The target is a K-box domain-containing protein from Setaria.

Target sequence: FMFASMISLIVQKTIERYRTYTKDNVSSKTVQQDIEQVKADAEGLAKKLEALEAYKRKLLGEKLEECSIEELHSLEVKLEKSLHCIRGRKTQLLEEQVNKLKEKELTLRKNNEDLREKCKNQPPLQPTPPAGAVITVEDDHPEQNDDAMDVETELYIGLPGMDHRRNKAAAVRSG

Starting binder: SEEEKEEEKKKIIKEIMEALEELDEDKEKAMDLAEELEKIDIEKDEEKFVELIFKLRRTFREMASLVDKIMDLLEKLEQ

Predicted complex (target, then binder):
């Protein structure tokens, strides 16, 4: 039974979106509390649905003990049809999950390649000693000593062009 | 009488089946609301986002009530 799992994930994601929004904006505490309550309502519902499903399974098991051989064969045929449909939907949902993960992987690969290009194109020297200083002529070409996984973590800190004010302003106050 | 007991059982079973159908309809409604919520840009239309959240919450409460009703009816069938 996938309804409870799917709805719980969507509810959790939705509440996180609203929390992020309210941190950036003024919002009524009453509305915020009501939205947080949706998670509790979803969790309570999921437990009740699980209890109902357990009860249905128990009743089905008791009814099977009363069935004749002909009734069992009829049920078997119906179950095989239902299993075929369920398997088809399960495969479809799994394929959707795989495709979403592949899209994420491609996005991360592209971001990684873009950052590698920025690192190659970025001058190795900072704005450096006063013009004409001899000391730094010998070059500090960027050496590839920092090819560790930390490079990817640094991306979230915004190492290239640390001041992305324009992007943040456009995202925050577009109203 | 035994005939009256059997008629009461059939009535209870009918009520359970109707409630199960209503529960399935509410599941579809909840999934539709959740889908709309994923599409809404909160910054652009907070009012609609909050409205959908309240509709979803009301739908969850209706579903919980239906489950309670079904469980009560099932208990009546057993004795």
């Amino acid at each position: 039974f996938m309804f409870a799992s799917m709805i719980s994930l969507i509810v959790q994601k939705t509440i996180e979106r609203y929390r992020t929004y309210t941190k950036d904006n003024v919002s009524s505490k009453t509305v915020q509390q009501d939205i947080e309550q949706v998670k509790a309502d979803a969790e309570g519902l999921a437990k009740k649905l699980e209890a109902l499903e357990a009860y249905k399974r128990k009743l089905l098991g008791e009814k099977l003990e009363e069935c004749s051989i002909e009734e069992l064969h009829s049920l078997e045929v119906k179950l095989e049809k239902s299993l075929h449909c369920i398997r088809g939907r399960k495969t479809q949902l799994l394929e959707e999950q795989v495709n979403k993960l592949k899209e994420k992987e491609l996005t991360l690969r592209k971001n990684n390649e873009d950052l590698r290009e920025k690192c190659k194109n970025q001058p190795p020297l900072q704005p450096t000693p006063p013009a004409g200083a001899v000391i730094t002529v010998e070059d500090d070409h960027p050496e590839q000593n920092d090819d560790a996984m930390d490079v990817e973590t640094e991306l979230y800190i915004g190492l290239p062009g640390m001041d992305h004010r324009r992007n943040k302003a456009a995202a925050v106050r577009s109203g | 009488s035994e005939e009256e007991k059997e008629e009461e059982k059939k009535k209870i079973i009918k009520e359970i089946m109707e409630a199960l159908e209503e529960l399935d309809e509410d599941k579809e409604k909840a999934m539709d609301l959740a889908e709309e919520l994923e599409k809404i840009d909160i910054e652009k239309d907070e009012e609609k986002f909050v409205e959908l959240i309240f509709k979803l919450r009301r739908t969850f409460r209706e579903m919980a009530s239906l489950v309670d009703k079904i469980m009560d009816l099932l208990e009546k069938l057993e004795q």

All structures and outcomes here are computed predictions rather than measurements, and real binding may differ.

Problem: How does the starting binder respond to E46→V + I53→Y + R57→Q?

Solution: The mutant underperforms by a wide margin in silico, so the start remains the working design. On the binder's second helix, E46 originally hydrogen-bonds to target Y21, I53 rests against target I35, and R57 forms salt bridges with target D34 and D41. The mutant cannot be placed reliably, so its contacts are unknown. Lost polar pairing and a bulky tyrosine are both plausible causes.

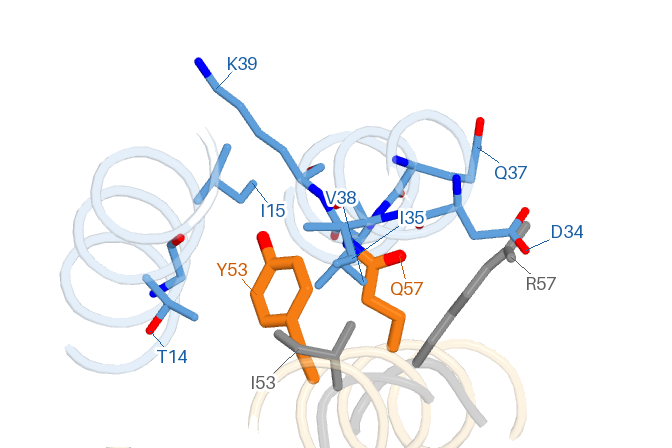
R57→Q and I53→Y overlaid on the earlier pose near target D34, I35, Q37 and V38, with old side chains gray, new ones orange and target residues blue. In every panel, a dashed line is a polar contact in that particular model; some don't hold up in repeat predictions, and the text doesn't count them.

Problem: What comes of I40→N + I42→R, in the loop between the binder's helices?

Solution: This mutant also underperforms severely and is dropped. In the working design, the backbone of I40 hydrogen-bonds to target R17, while I42 lies against target R17 and Y21. No dependable pose emerges for the mutant, but an arginine at 42 would trade hydrophobic packing for a positive charge that target R17 may repel.

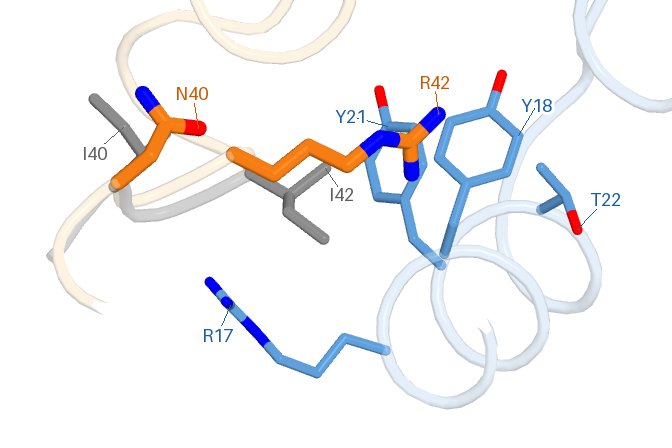
I42→R and I40→N overlaid on the earlier pose beside target R17, Y18, Y21 and T22.

Problem: And I40→L + I42→S + E78→R?

Solution: It falls far short of the working design in silico, again with no trustworthy placement. Serine offers little of the surface that binder I42 presents to target R17 and Y21. Near the end of the second helix, the mutant also replaces the glutamate that hydrogen-bonds to target Y55. The effects cannot be separated, and no mutation is kept.

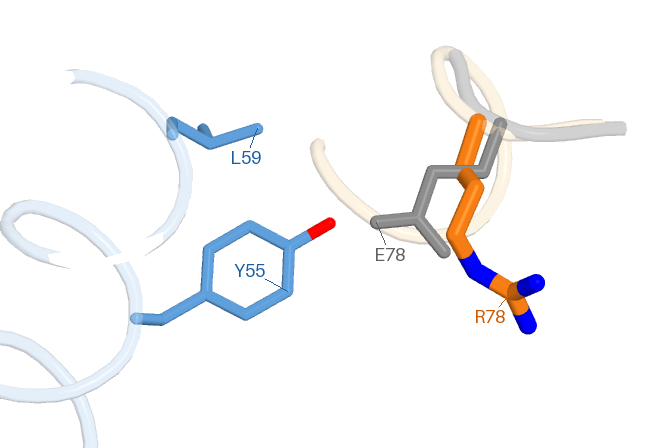
E78→R overlaid on the earlier pose next to target Y55 and L59.

Problem: What does K27→Q + A30→P + L37→M do in the binder's first helix?

Solution: The mutant underperforms and is set aside. Beforehand, K27 and A30 sit against target F3, and the backbone of L37 hydrogen-bonds to target R17. The mutant's position is too uncertain to read contacts from. Proline lacks the amide hydrogen that helical bonding needs, so it may distort this stretch.

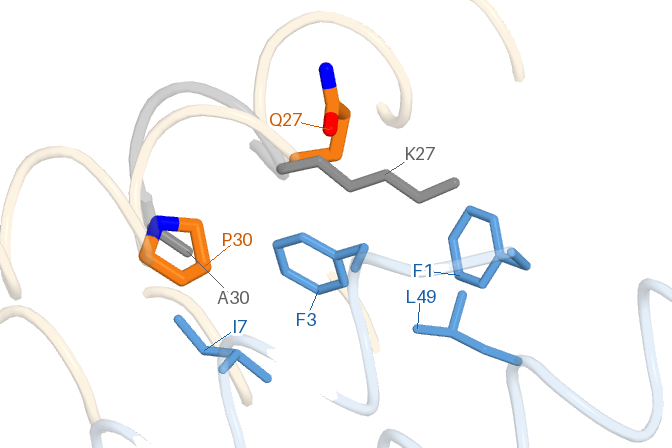
K27→Q and A30→P overlaid on the earlier pose near target F1, F3, I7 and L49.

Problem: How does L20→E + L56→F fare?

Solution: It outperforms the start in silico and becomes the working design. In the first helix, L20 has no consistent partner, whereas E20 forms a salt bridge with target K56. In the second, L56 only grazes target V11, while the larger F56 reaches lightly toward target I7, I10, V11 and V38. Binder F49 and I53 also gain packing. Charge pairing and a better-filled hydrophobic patch could both contribute.

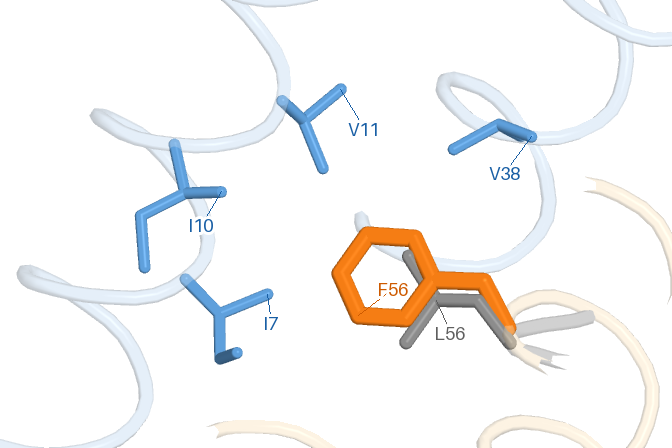
L56→F among target I7, I10, V11 and V38, with the old binder overlaid on the new pose.

Problem: What follows from E38→L + K39→E + F60→L?

Solution: The mutant outperforms the working design, and all three mutations carry forward. Late in the first helix, E38 merely brushes target R17, but L38 packs against target I10 and K13 and hydrogen-bonds to R17 through its backbone. E39 makes faint contact with that arginine, where K39 has no steady partner. In the second helix, L60 keeps the contacts with target D41, A42 and L45 but gives up I7 and V11, and binder F56 settles against V11. Leucine at 38 probably suits the nonpolar surface around target I10, though no mutation is tested alone.

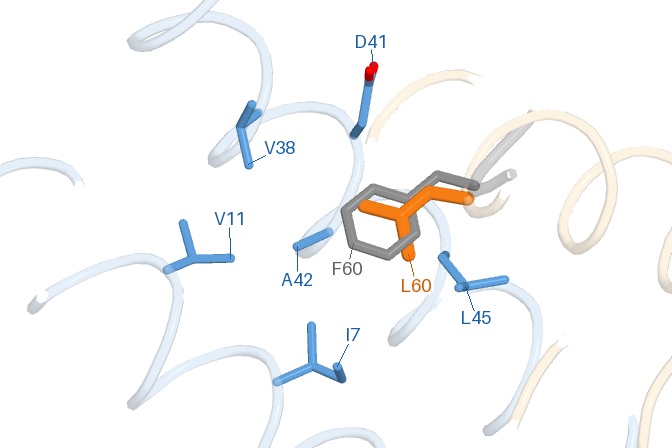
F60→L with target I7, V11, V38, D41, A42 and L45.

Problem: What is the effect of A34→L + E39→F + A64→P?

Solution: It underperforms in silico and is discarded. Binder L34 adds target I7 to the existing I10 contact, P64 adds target L45 to K48, and F39 loses touch with target R17. Elsewhere, binder E46 gains a hydrogen bond to target Y18, but binder M31, I53 and L60 each lose some packing. Bulk at 34 or a proline within the second helix may disturb the wider fit.

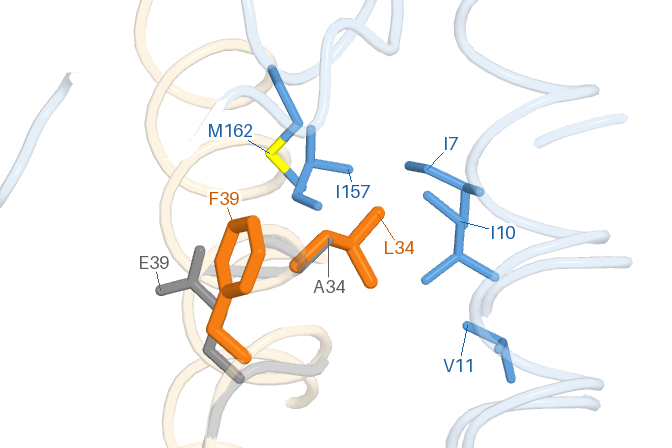
A34→L and E39→F with target I7, I10, V11, I157 and M162, the old binder overlaid on the new pose.

Problem: Where does E20→Q + E75→Y leave the binder?

Solution: About level with the working design, which stays. Q20 replaces the salt bridge to target K56 with a hydrogen bond, suggesting that a neutral polar partner can serve there. Late in the second helix, Y75 only skims target Y55, which E75 packs against.

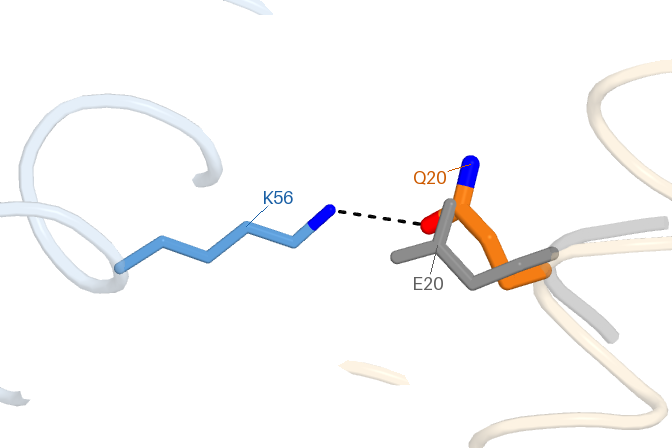
E20→Q beside target K56.

Problem: How does I40→H + R57→L compare?

Solution: This mutant underperforms and is not kept. H40 preserves the loop's backbone hydrogen bond to target R17. L57 still lies against target Q37 and V38, but cannot form arginine's salt bridges with target D34 and D41. Binder F54 gains packing while F49 and I53 lose some. Removing a positive charge from this acidic patch is a likely cost, consistent with the mutant containing R57→Q.

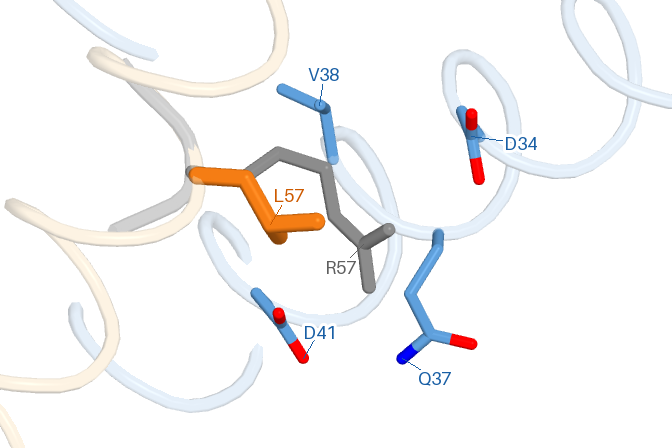
R57→L facing target D34, Q37, V38 and D41.

Problem: What happens when E75→D + E78→D shortens two acidic side chains near the binder's end?

Solution: Predicted performance is essentially unchanged, and the glutamates stay. D75 keeps the packing against target Y55 and adds a hydrogen bond to it. D78 gains a salt bridge with target K63 while remaining against L59 and near the like-charged E62. The contacts do not explain why these additions bring no gain.

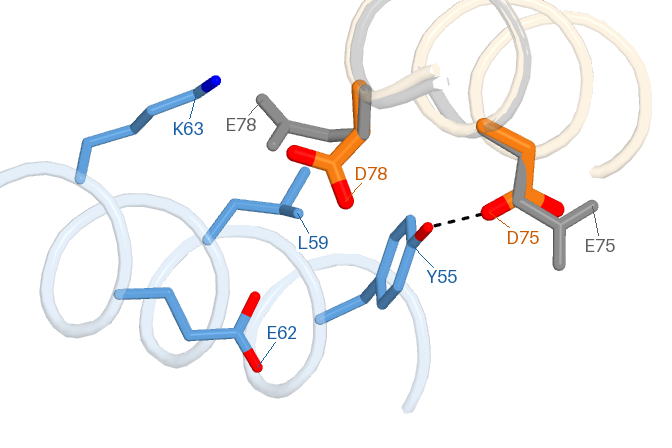
E78→D and E75→D near target Y55, L59, E62 and K63, with the old binder overlaid on the new pose.

Problem: What about A34→E + I42→T?

Solution: The mutant underperforms in silico, leaving the working design in place. E34 touches target I10 as alanine does, but binder A30 and M31 lose packing against target F3, M6 and I7. In the loop, I42 spans target R17, Y18 and Y21, whereas T42 reaches only Y21. A charge beside a hydrophobic patch and a smaller loop residue may each hurt.

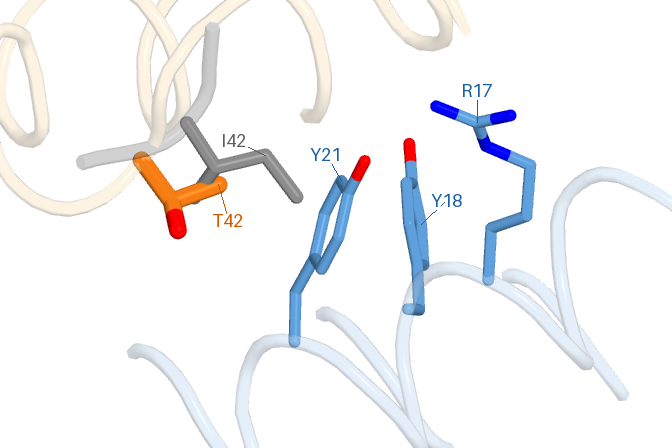
I42→T beside target R17, Y18 and Y21.

Problem: How does the first helix take E20→Y + L23→V?

Solution: The pair underperforms and is rejected. Y20 leans on target L52 instead of pairing with K56, and V23 loses leucine's slight contact with target L49. Since the Q20 mutant holds level while bonding to K56, leaving that lysine unpartnered may matter, although V23 could share the blame.

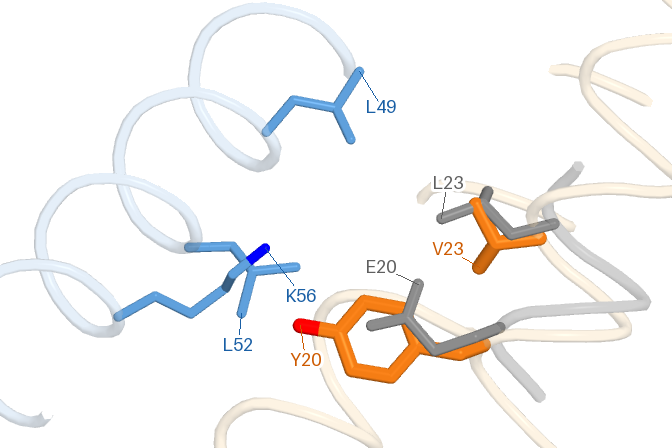
E20→Y and L23→V with target L49, L52 and K56.

Problem: What results from A30→P + L74→I?

Solution: It underperforms the working design, so neither mutation is retained. P30 still meets target F3, though proline may strain the first helix. In the second helix, I74 keeps target Y55 but loses L59, perhaps because isoleucine branches closer to the backbone than leucine does.

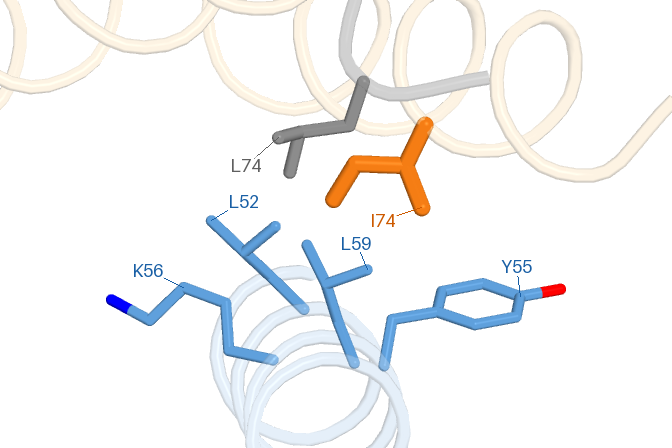
L74→I near target L52, Y55, K56 and L59.

Problem: What does A34→G + V50→A do, with a smaller residue in each helix?

Solution: The mutant outperforms in silico and becomes the working design. A34 packs against target I10 and V50 against target V31, and their replacements barely reach those partners. However, binder M31 now meets target I10 in place of I7, and binder F49 gains target V31. Smaller residues may let these larger neighbours settle in, which fits the poorer results of mutants with leucine or glutamate at 34.

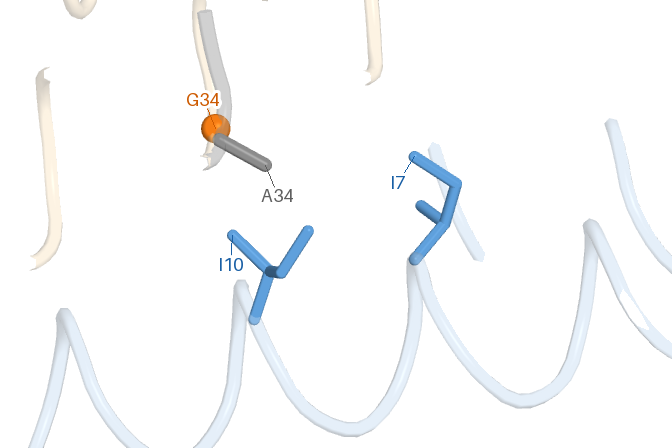
A34→G beside target I7 and I10.

Problem: How does K9→R + E43→A turn out?

Solution: It performs on a par with the working design and is not adopted. Position 9, in the first helix, makes no lasting target contact with either side chain. In the loop, A43 rests against target Y21 as E43 does, so the charge there appears dispensable.

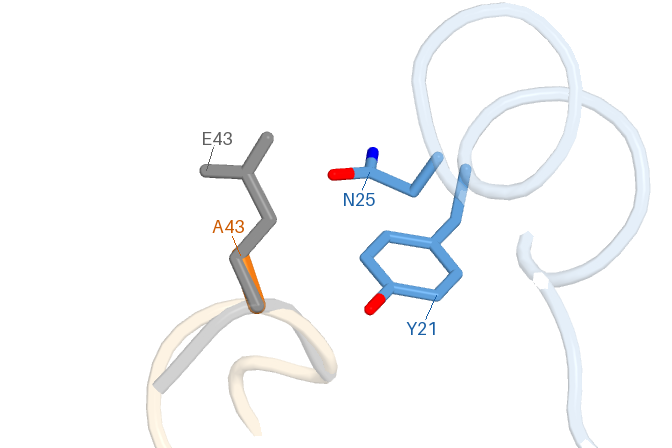
E43→A next to target Y21 and N25.

The best design overall carries L20→E + A34→G + E38→L + K39→E + V50→A + L56→F + F60→L. It far outperforms the start in silico, with a confidently predicted interface.

Final binder: SEEEKEEEKKKIIKEIMEAEEELDEDKEKAMDLGEELLEIDIEKDEEKFAELIFKFRRTLREMASLVDKIMDLLEKLEQ

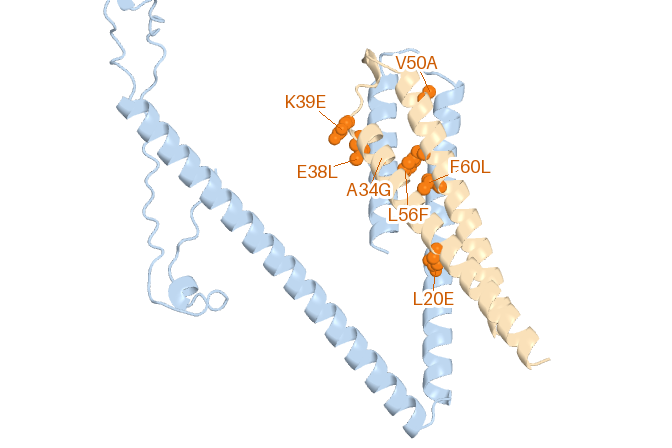
The whole final complex, with the target pale blue, the binder pale orange and side chains that differ from the start as orange spheres.

Against this target, the predictions favor a long hydrophobic face supported by matched charges. Binder M31, L38 and F56 cover the target stretch from F3 to K13, F49 and I53 meet the region around target I35, and L60, M63, V67, I70, M71 and L74 follow the target from A42 to L59. Binder R57 and R61 supply positive charge to the acidic patch at target D34 and D41, while binder D68 pairs with target K48. Position 20 suits an acidic or hydrogen-bonding side chain that reaches target K56.

They also favor isoleucine at binder 42 against target R17 and Y21, backbone hydrogen bonds from 37, 38 and 40 to R17, and small residues at 34 and 50. Because the mutations come in groups, each preference is an inference. On that evidence, the things to avoid in the binder are proline within the helices, polar replacements at 42, bulk or charge at 34, and loss of the positive charge at 57.